# An antibody Fv against a putative Fis-like DNA-binding protein

The starting design was an antibody Fv that sat across the helices of a bacterial putative Fis-like DNA-binding protein, mainly through its heavy chain.

Target: MTREGPLAACVKTALERYFRQLDGEKATDLYDMVLAQIEKPLLEMVMSHVQSNQCKAAEILGINRNTLRKKLRAHGLSNDKPRKRPRRRK

Starting design: VH: EVQLVQSGAEVKKPGSSVKVSCKASGGNFVISVISWVRQAPGQGLEWMGVIIVIFGFTNYAQKFQGRVTITADESTSTAYMELSSLRSEDTAVYYCARAKTPSFNSPYAYWGQGTLVTVSS VL: NFMLTQPHSVSESPGKTVTISCTRSSGDDDDYIIQWYQQRPGSAPTTVIYEDDKLPSGVPDRFSGSIDSSSNSASLTISGLKTEDEADYYCQSSDKFFRLPVFGGGTKLTVL

Predicted complex (target, then binder):
């Protein structure tokens, strides 16, 4: 009767397999591992949509800018350049 | 009891690609988290990327983004690292390493023997 | 984005104690974990400390790890030095969330 959307179904399918394969090993950090699967493509798509404008991305995602910056760094999507390395322009 | 056996040394020309294999035995490969780390001659360890095998999830160091591809074949219990557009600076020993537990915070408890890739003209 | 800085080399006599530092150049207040690896010439690295201060099975308890949050640093301490401890030592940062792990530059320990 109740139909799941494709996103929820994917999560359940992956976790059913994960628990089947665990076979007595200790599961740790599963929450963060599963969130990373969803979080990385979410950030990639939103950043592409706003052409890398972090203020607009934070607004669309409903999170503050500091939180967004941390998440981008965690997935290798940060464009942070060393500001303390001035270049000679002449 | 977990063992990681890597493919043999390779000599490559600049501009080409290399694909190093890492065959696992013991333990459960499907649940494993496998990282790739390289070491240029006389230099330190440099993390390249990771695969969570069961999820097919990969993440790469920014330096290698666009040049590295990490994959796994569950049927052969083998992970692969492919590095393209090779330069002389890519000459290094390449290691695969498996986390002790399937998590991001786990130390690399099992290491392959290393694969020397030499890039020269 | 950040770096882990280690002294290039340290040396000490057998039976003495050595401390190898690992300092994070900059960073947020994020939770992170320091691992330590030993690498002997011609060999793959092995874990000697995990989760800041824990010892893997088979590693002698003369190896210890510590964290000093006030200086943003970690330390590997080896007491009762033996000639077999001569190796390169690397710290590595990791965290609970899927961040990009970073290795320190490595420290060559010489036992005279």
């Amino acid at each position: 009767m109740t139909r799941e959307g494709p996103l929820a179904a994917c999560v359940k399918t992956a976790l059913e397999r994960y628990f089947r394969q665990l076979d007595g090993e200790k599961a740790t950090d599963l929450y963060d591992m599963v969130l990373a699967q969803i979080e990385k493509p979410l950030l990639e798509m939103v950043m592409s949509h706003v052409q890398s404008n972090q203020c607009k991305a934070a607004e669309i995602l409903g999170i503050n800018r500091n939180t967004l910056r941390k998440k981008l760094r965690a997935h290798g999507l940060s464009n942070d350049k060393p500001r303390k390395r001035p270049r000679r322009r002449k | 009891e977990v063992q990681l056996v890597q493919s043999g040394a390779e000599v490559k020309k600049p501009g080409s690609s290399v694909k190093v294999s890492c065959k696992a035995s013991g333990g459960n490969f499907v649940i494993s988290v496998i990282s790739w780390v390289r070491q240029a001659p006389g230099q330190g360890l440099e993390w390249m990327g990771v695969i969570i095998v069961i999820f097919g999830f990969t993440n790469y160091a920014q330096k290698f983004q666009g040049r590295v591809t990490i994959t796994a074949d569950e049927s052969t219990s083998t992970a692969y690292m492919e590095l393209s557009s090779l330069r002389s600076e890519d000459t290094a020993v390449y290691y695969c390493a498996r986390a002790k537990t399937p998590s991001f915070n786990s130390p690399y408890a099992y290491w392959g023997q290393g694969t020397l890739v030499t890039v020269s003209s | 984005n950040f770096m882990l800085t280690q002294p290039h080399s340290v040396s000490e006599s057998p039976g003495k104690t050595v401390t190898i530092s690992c300092t994070r150049s900059s960073g947020d207040d994020d939770d992170y974990i320091i691992q330590w690896y030993q690498q002997r010439p011609g060999s793959a690295p092995t874990t000697v400390i995990y989760e800041d201060d824990k010892l893997p099975s088979g590693v002698p308890d003369r190896f210890s790890g510590s964290i000093d949050s006030s200086s943003n640093s970690a330390s590997l301490t080896i007491s009762g030095l033996k000639t077999e401890d001569e190796a390169d030592y690397y710290c590595q940062s990791s965290d609970k969330f899927f961040r990009l792990p970073v290795f320190g530059g490595g420290t060559k320990l010489t036992v005279l």

All structures and effects on binding were computed rather than measured. Binder residues are marked HC (heavy chain) or LC (light chain), and unmarked residues belong to the target. Numbering is sequential along each chain.

In CDR-H2, HC Phe55 lay against Tyr18, Met33 and Gln37, and HC Phe57 against Ala36, Gln37 and Lys40. HC Ile31 of CDR-H1 met Tyr18 and Leu22, while HC Phe104 of CDR-H3 covered Asp32, Met33 and Ala36. The light chain reached Lys70 and Arg73.

## CDR-H1 and the light-chain loops

Step 1, HC Asn28 to Ser with LC Asp28 to Pro, was predicted to be neutral. Serine gave up a hydrogen bond to the Gln21 backbone, and proline lost the contact with Lys70, suggesting that neither interaction contributed much here. The starting sequence remained the working design.

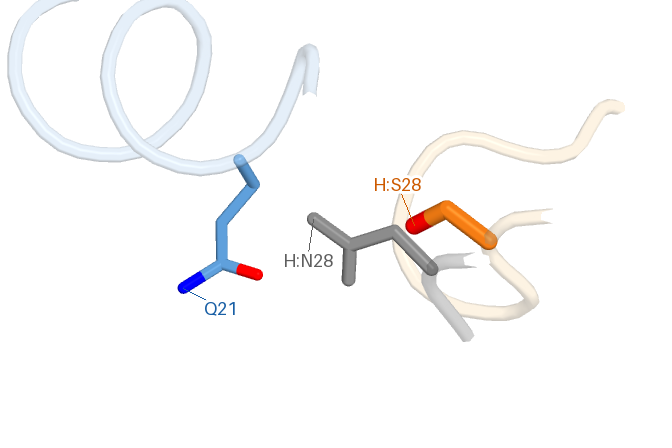
HC Asn28 to Ser beside Gln21, with the old side chain gray, the new one orange and target residues blue. In every panel, a dashed line is a polar contact in that particular model; the discussion ignores those that don't recur across predictions.

In step 2, LC Phe97 to Glu and LC Phe98 to Leu left predicted affinity about the same. Both phenylalanines had only grazed Ala74, so there was probably little to lose. Leucine settled against Ala74, while glutamate stayed marginal. Neither mutation was kept.

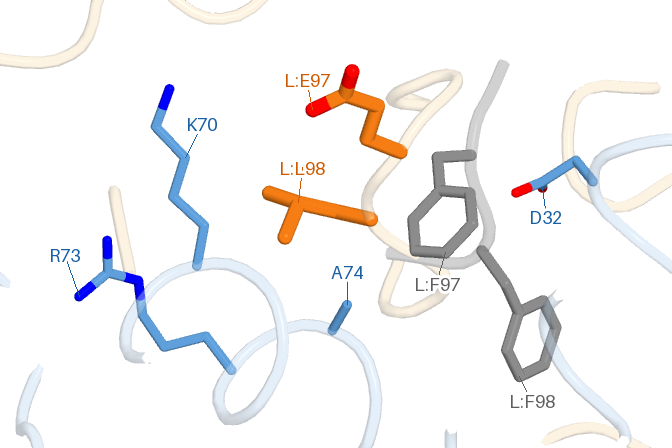
LC Phe98 to Leu and LC Phe97 to Glu near Asp32, Lys70, Arg73 and Ala74, with the old binder overlaid on the new pose.

## CDR-H2 and the CDR3 loops

Step 3 combined HC Phe55 to Trp with LC Lys96 to Arg, and predicted affinity rose. Tryptophan retained the contacts with Tyr18, Met33 and Gln37, and also reached Ala14 and hydrogen-bonded to its backbone. An indole offers more surface than a phenyl ring, plus an NH donor, which may explain the gain. The arginine, like the lysine, only brushed Asp32 at this stage, but its share was not isolated. Both mutations entered the working design.

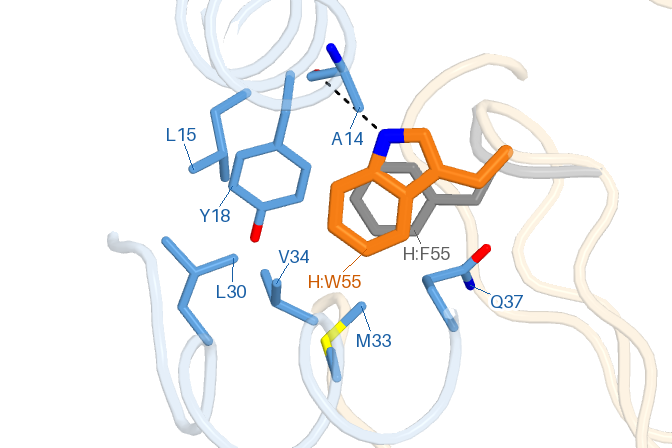
HC Phe55 to Trp among Ala14, Tyr18, Met33 and Gln37.

Step 4, HC Asn105 to Tyr with LC Arg99 to Tyr, was predicted to boost binding. Where the asparagine had scarcely reached Asp29, HC Tyr105 lay against Asp29 and Asp32 and hydrogen-bonded to the latter. LC Arg99 had formed salt bridges with Asp32 and Glu39 and a hydrogen bond to His75. Its replacement rested on Asp32, Ala36 and His75 and hydrogen-bonded to Glu39. Tyrosine may suit this acidic surface because its ring provides packing while its hydroxyl donates to a carboxylate. Both mutations were carried forward.

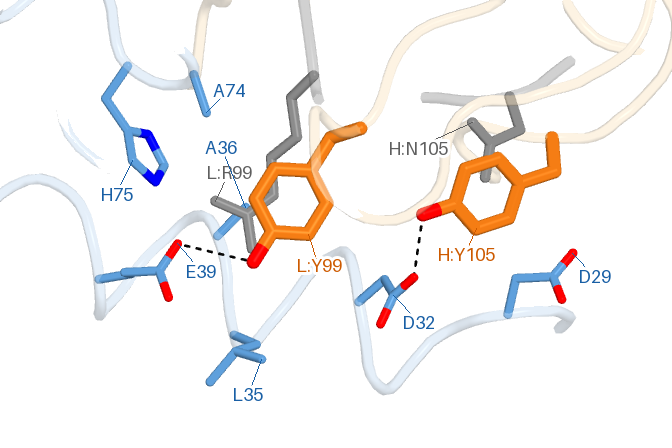
LC Arg99 to Tyr and HC Asn105 to Tyr near Asp29, Asp32, Ala36, Glu39 and His75.

In step 5, HC Val30 to Thr and HC Phe57 to Tyr were predicted to diminish binding. Threonine still touched Gln21, and tyrosine kept the ring's contacts while adding a hydrogen bond to His75. The contacts did not explain the loss, although partly burying new hydroxyls can be costly. The pair was dropped.

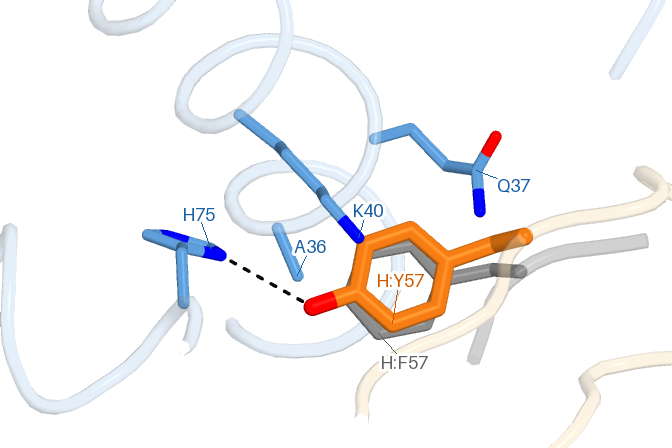
HC Phe57 to Tyr beside Ala36, Gln37, Lys40 and His75.

Step 6 reverted HC Trp55 to Phe and LC Tyr99 to Arg, and predicted affinity fell sharply. In the working design, the tryptophan by now also reached Leu15 and Val34. Phenylalanine lost these, Met33 and the hydrogen bond to Ala14. Arginine recovered its salt bridges with Asp32 and Glu39 but lacked the tyrosine's packing. Lost packing at either site could have contributed, and neither reversion was kept.

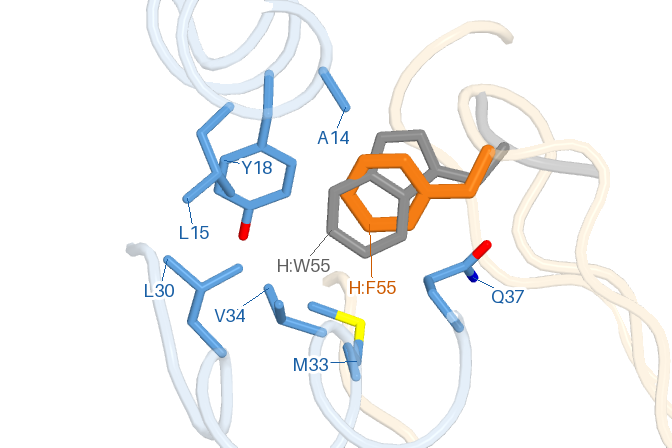
HC Trp55 to Phe among Ala14, Leu15, Tyr18, Met33, Val34 and Gln37.

Step 7, HC Asn59 to Met with HC Tyr105 to Glu, was predicted to destabilize the complex greatly. Methionine touched Ala74 but lost the asparagine's hydrogen bond to that residue's backbone. Glutamate placed a negative charge close to Asp29 and Asp32, making repulsion a plausible part of the loss. Both mutations were discarded.

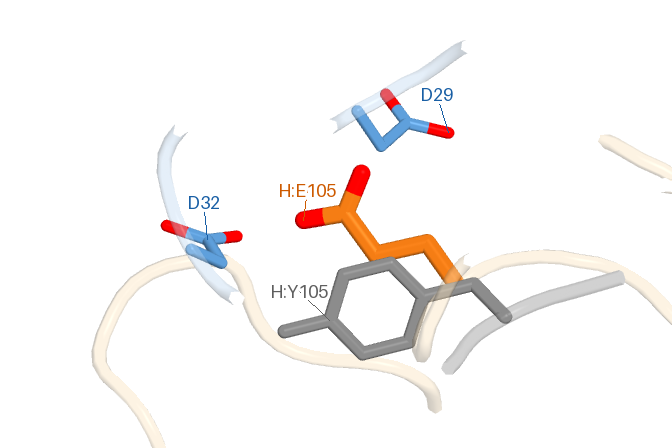
HC Tyr105 to Glu beside Asp29 and Asp32.

HC Trp55 to Asn and HC Phe104 to Ile, in step 8, were predicted to be deleterious. The small, polar asparagine hydrogen-bonded to Gln37 but vacated the largely hydrophobic pocket that the indole had filled. Isoleucine held Met33 and let go of Asp32 and Ala36. Both removed aromatic surface, the likely cost, and neither was retained.

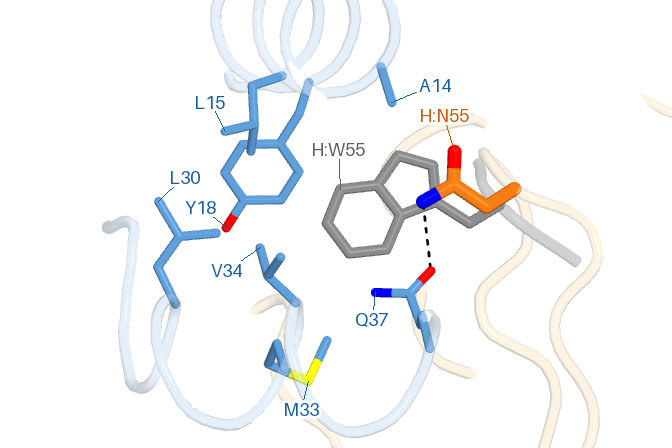
HC Trp55 to Asn among Ala14, Tyr18, Met33 and Gln37.

With HC Trp55 to Tyr and LC Phe98 to Ile in step 9, predicted affinity fell steeply. Tyrosine preserved the hydrogen bond to Ala14 but lost Leu15, Tyr18, Met33 and Val34. LC Phe98 had come to lie against Lys70, Arg73 and Ala74, whereas isoleucine reached only Ala74. The pose also shifted, so the loss could not be assigned to one site. The working design was unchanged.

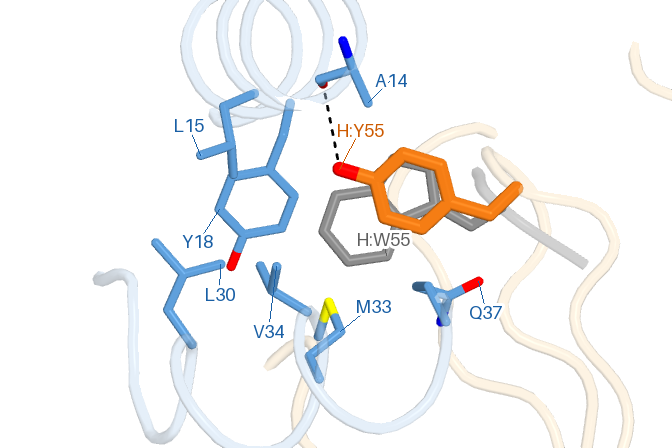
HC Trp55 to Tyr among Ala14, Leu15, Tyr18, Met33, Val34 and Gln37.

## CDR-H1 and the charged contacts

Step 10, HC Ile31 to Leu with LC Arg96 to Met, was predicted to diminish binding greatly. Leucine met Tyr18, Gln21 and Leu22, as isoleucine had. LC Arg96, however, formed a salt bridge with Asp32 in the working design, which uncharged methionine could not replace. Hydrogen bonds from HC Thr101 to Thr28 and from the HC Pro102 backbone to Tyr18 also disappeared, perhaps adding to the cost. The pair was set aside.

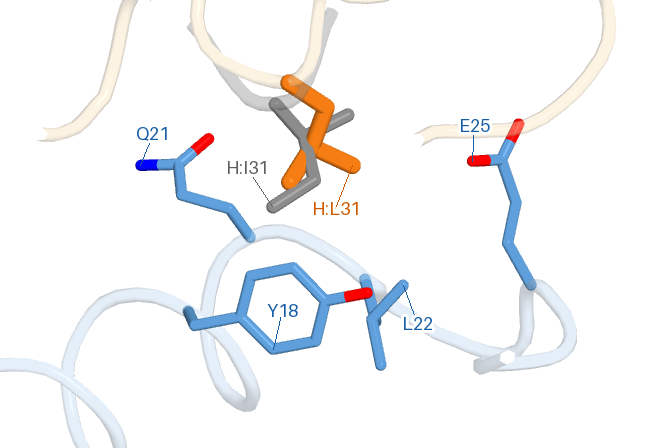
HC Ile31 to Leu near Tyr18, Gln21, Leu22 and Glu25.

Step 11 paired HC Asn28 to Ser with HC Ile31 to Leu, and predicted affinity fell. Serine lost the hydrogen bonding to Gln21. Leucine again kept its neighbors, and the bond between HC Pro102 and Tyr18 again vanished. Since the serine had been tolerated in step 1, leucine's different branching may have disturbed nearby packing, though the background had changed too. Neither mutation was adopted.

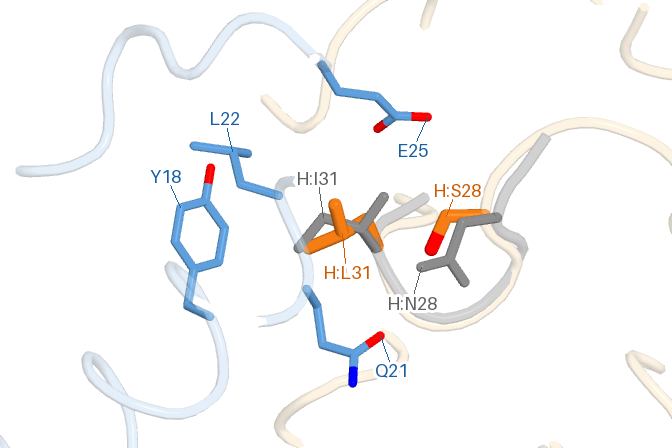
HC Ile31 to Leu and HC Asn28 to Ser near Tyr18, Gln21, Leu22 and Glu25.

In step 12, HC Arg98 to Tyr and LC Arg96 to Tyr were predicted to be strongly deleterious. The arginines' respective salt bridges with Glu25 and Asp32 were lost, and neither tyrosine made appreciable contact. Tyrosine thus seemed useful near acidic residues only where its ring could pack. Both arginines stayed.

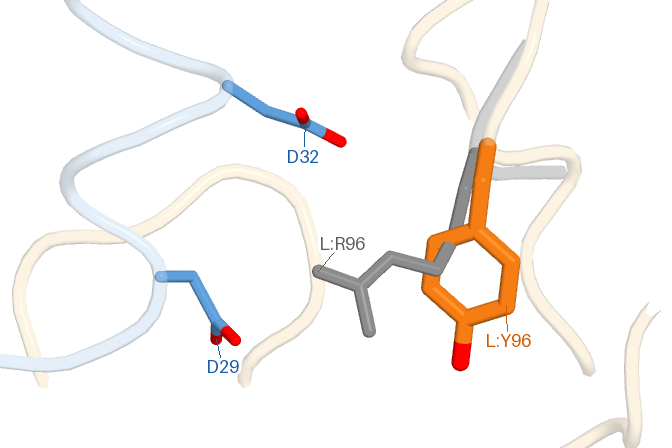
LC Arg96 to Tyr near Asp29 and Asp32.

Step 13, HC Trp55 to Tyr with HC Arg98 to Lys, was predicted to destabilize the complex. Tyrosine bonded to the Ala14 backbone but missed Leu15, Met33 and Val34. Lysine kept the positive charge yet hardly reached Glu25, possibly because it is shorter than arginine. These conservative mutations were not carried forward.

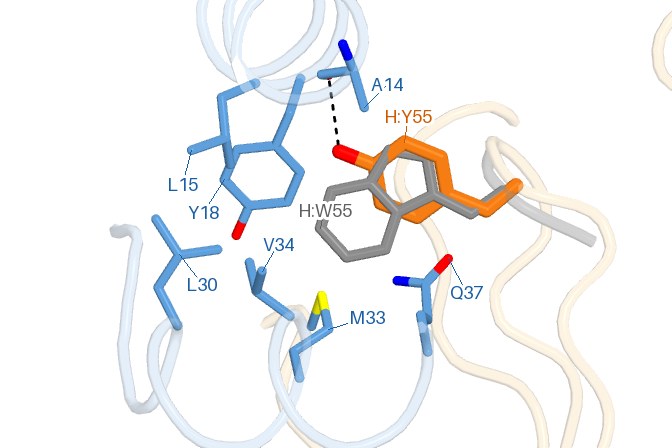
HC Trp55 to Tyr with Ala14, Leu15, Tyr18, Met33, Val34 and Gln37.

## Aromatic residues of CDR-H2 and CDR-L3

Step 14 introduced HC Phe57 to Ser and LC Phe97 to Tyr, and predicted affinity fell. Serine offered a hydrogen bond to Gln37 in place of the ring's packing along Ala36, Gln37 and Lys40. HC Trp55 also lost Leu15 and Val34, hinting that the neighboring ring helped seat it. On the light chain, tyrosine gave up the packing against Lys70 and Lys71. Both phenylalanines were retained.

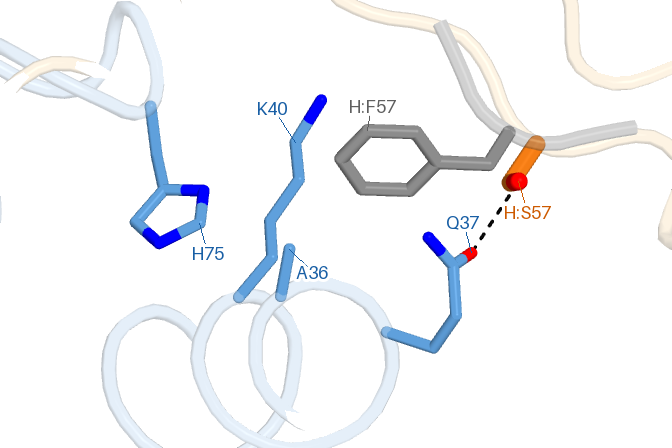
HC Phe57 to Ser beside Ala36, Gln37, Lys40 and His75.

HC Val33 to Tyr and LC Phe98 to Trp, in step 15, were predicted to diminish binding. Tyrosine gained firmer contact with Met33, but tryptophan touched only Arg73, losing Lys70 and Ala74. Hydrogen bonds to Gln21 and Thr28 were lost elsewhere. The added bulk may have fitted poorly, and the pair was dropped.

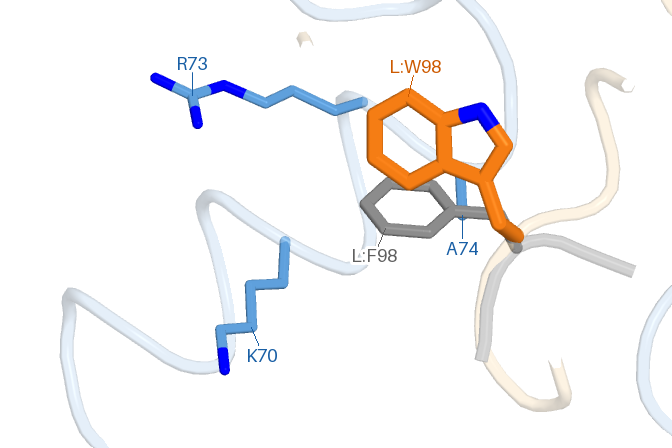
LC Phe98 to Trp beside Lys70, Arg73 and Ala74.

Step 16, HC Phe57 to Val with LC Arg96 to Gly, was predicted to destabilize the complex severely. Valine reached only Gln37, glycine removed the salt bridge with Asp32, and the pose moved. Weakening both sites at once probably loosened the wider interface. Neither mutation was kept.

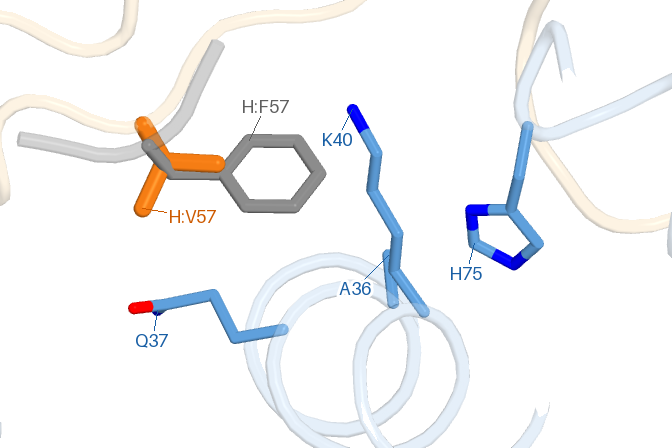
HC Phe57 to Val beside Ala36, Gln37, Lys40 and His75.

In step 17, LC Phe98 to Leu and LC Tyr99 to Arg were predicted to be neutral. Leucine held only Ala74, while arginine touched Ala36 and replaced the hydrogen bond to Glu39 with a salt bridge. This tolerance suggested, without proving, that the heavy-chain mutations had mattered more in steps 4 and 6. The working design stood.

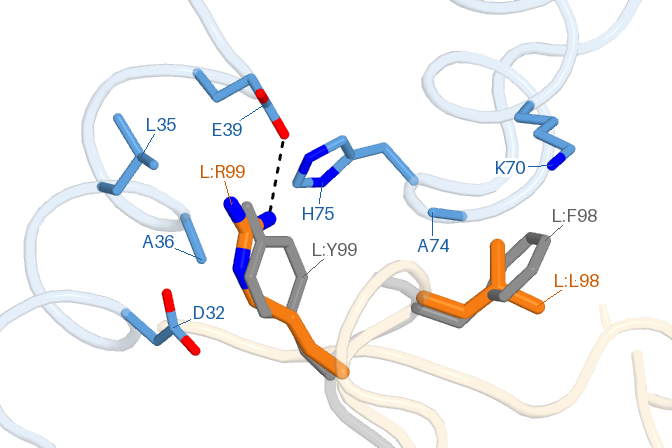
LC Tyr99 to Arg and LC Phe98 to Leu near Asp32, Ala36, Glu39, Lys70, Ala74 and His75.

## The whole interface

The best design was that of step 4, with predicted affinity far above the start. It carried HC Phe55 to Trp, HC Asn105 to Tyr, LC Lys96 to Arg and LC Arg99 to Tyr, and its interface was modelled with confidence.

Final design: VH: EVQLVQSGAEVKKPGSSVKVSCKASGGNFVISVISWVRQAPGQGLEWMGVIIVIWGFTNYAQKFQGRVTITADESTSTAYMELSSLRSEDTAVYYCARAKTPSFYSPYAYWGQGTLVTVSS VL: NFMLTQPHSVSESPGKTVTISCTRSSGDDDDYIIQWYQQRPGSAPTTVIYEDDKLPSGVPDRFSGSIDSSSNSASLTISGLKTEDEADYYCQSSDRFFYLPVFGGGTKLTVL

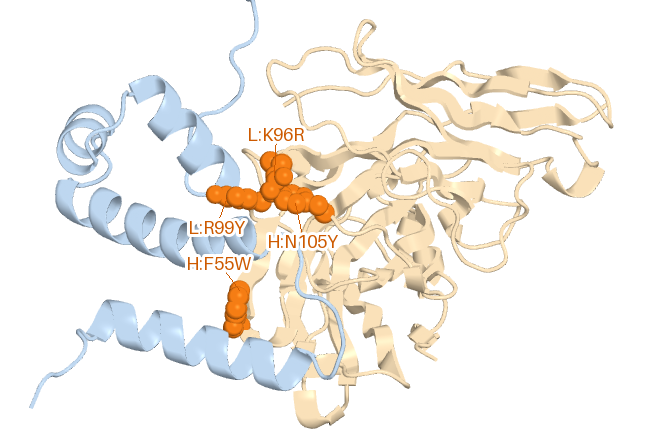
The final complex, with the target pale blue, the binder pale orange and side chains that differ from the start as orange spheres.

Because mutations came in pairs, preferences at single positions remained inferences. The predictions most consistently favored HC Trp55, filling the pocket lined by Ala14, Leu15, Tyr18, Met33, Val34 and Gln37, with HC Phe57 beside it and HC Ile31 and HC Phe104 extending the packing. Along the acidic stretch from Glu25 to Asp32, they favored the long, positive side chains of HC Arg98 and LC Arg96 and the ring and hydroxyl of HC Tyr105. LC position 99 accepted tyrosine or arginine as a partner for Glu39, and LC position 98 accepted phenylalanine or leucine.

The predictions disfavored designs that shrank the heavy-chain aromatics, removed the arginines facing Glu25 and Asp32, or put negative charge beside Asp29 and Asp32. They also disfavored trading broad ring packing for a new hydrogen bond.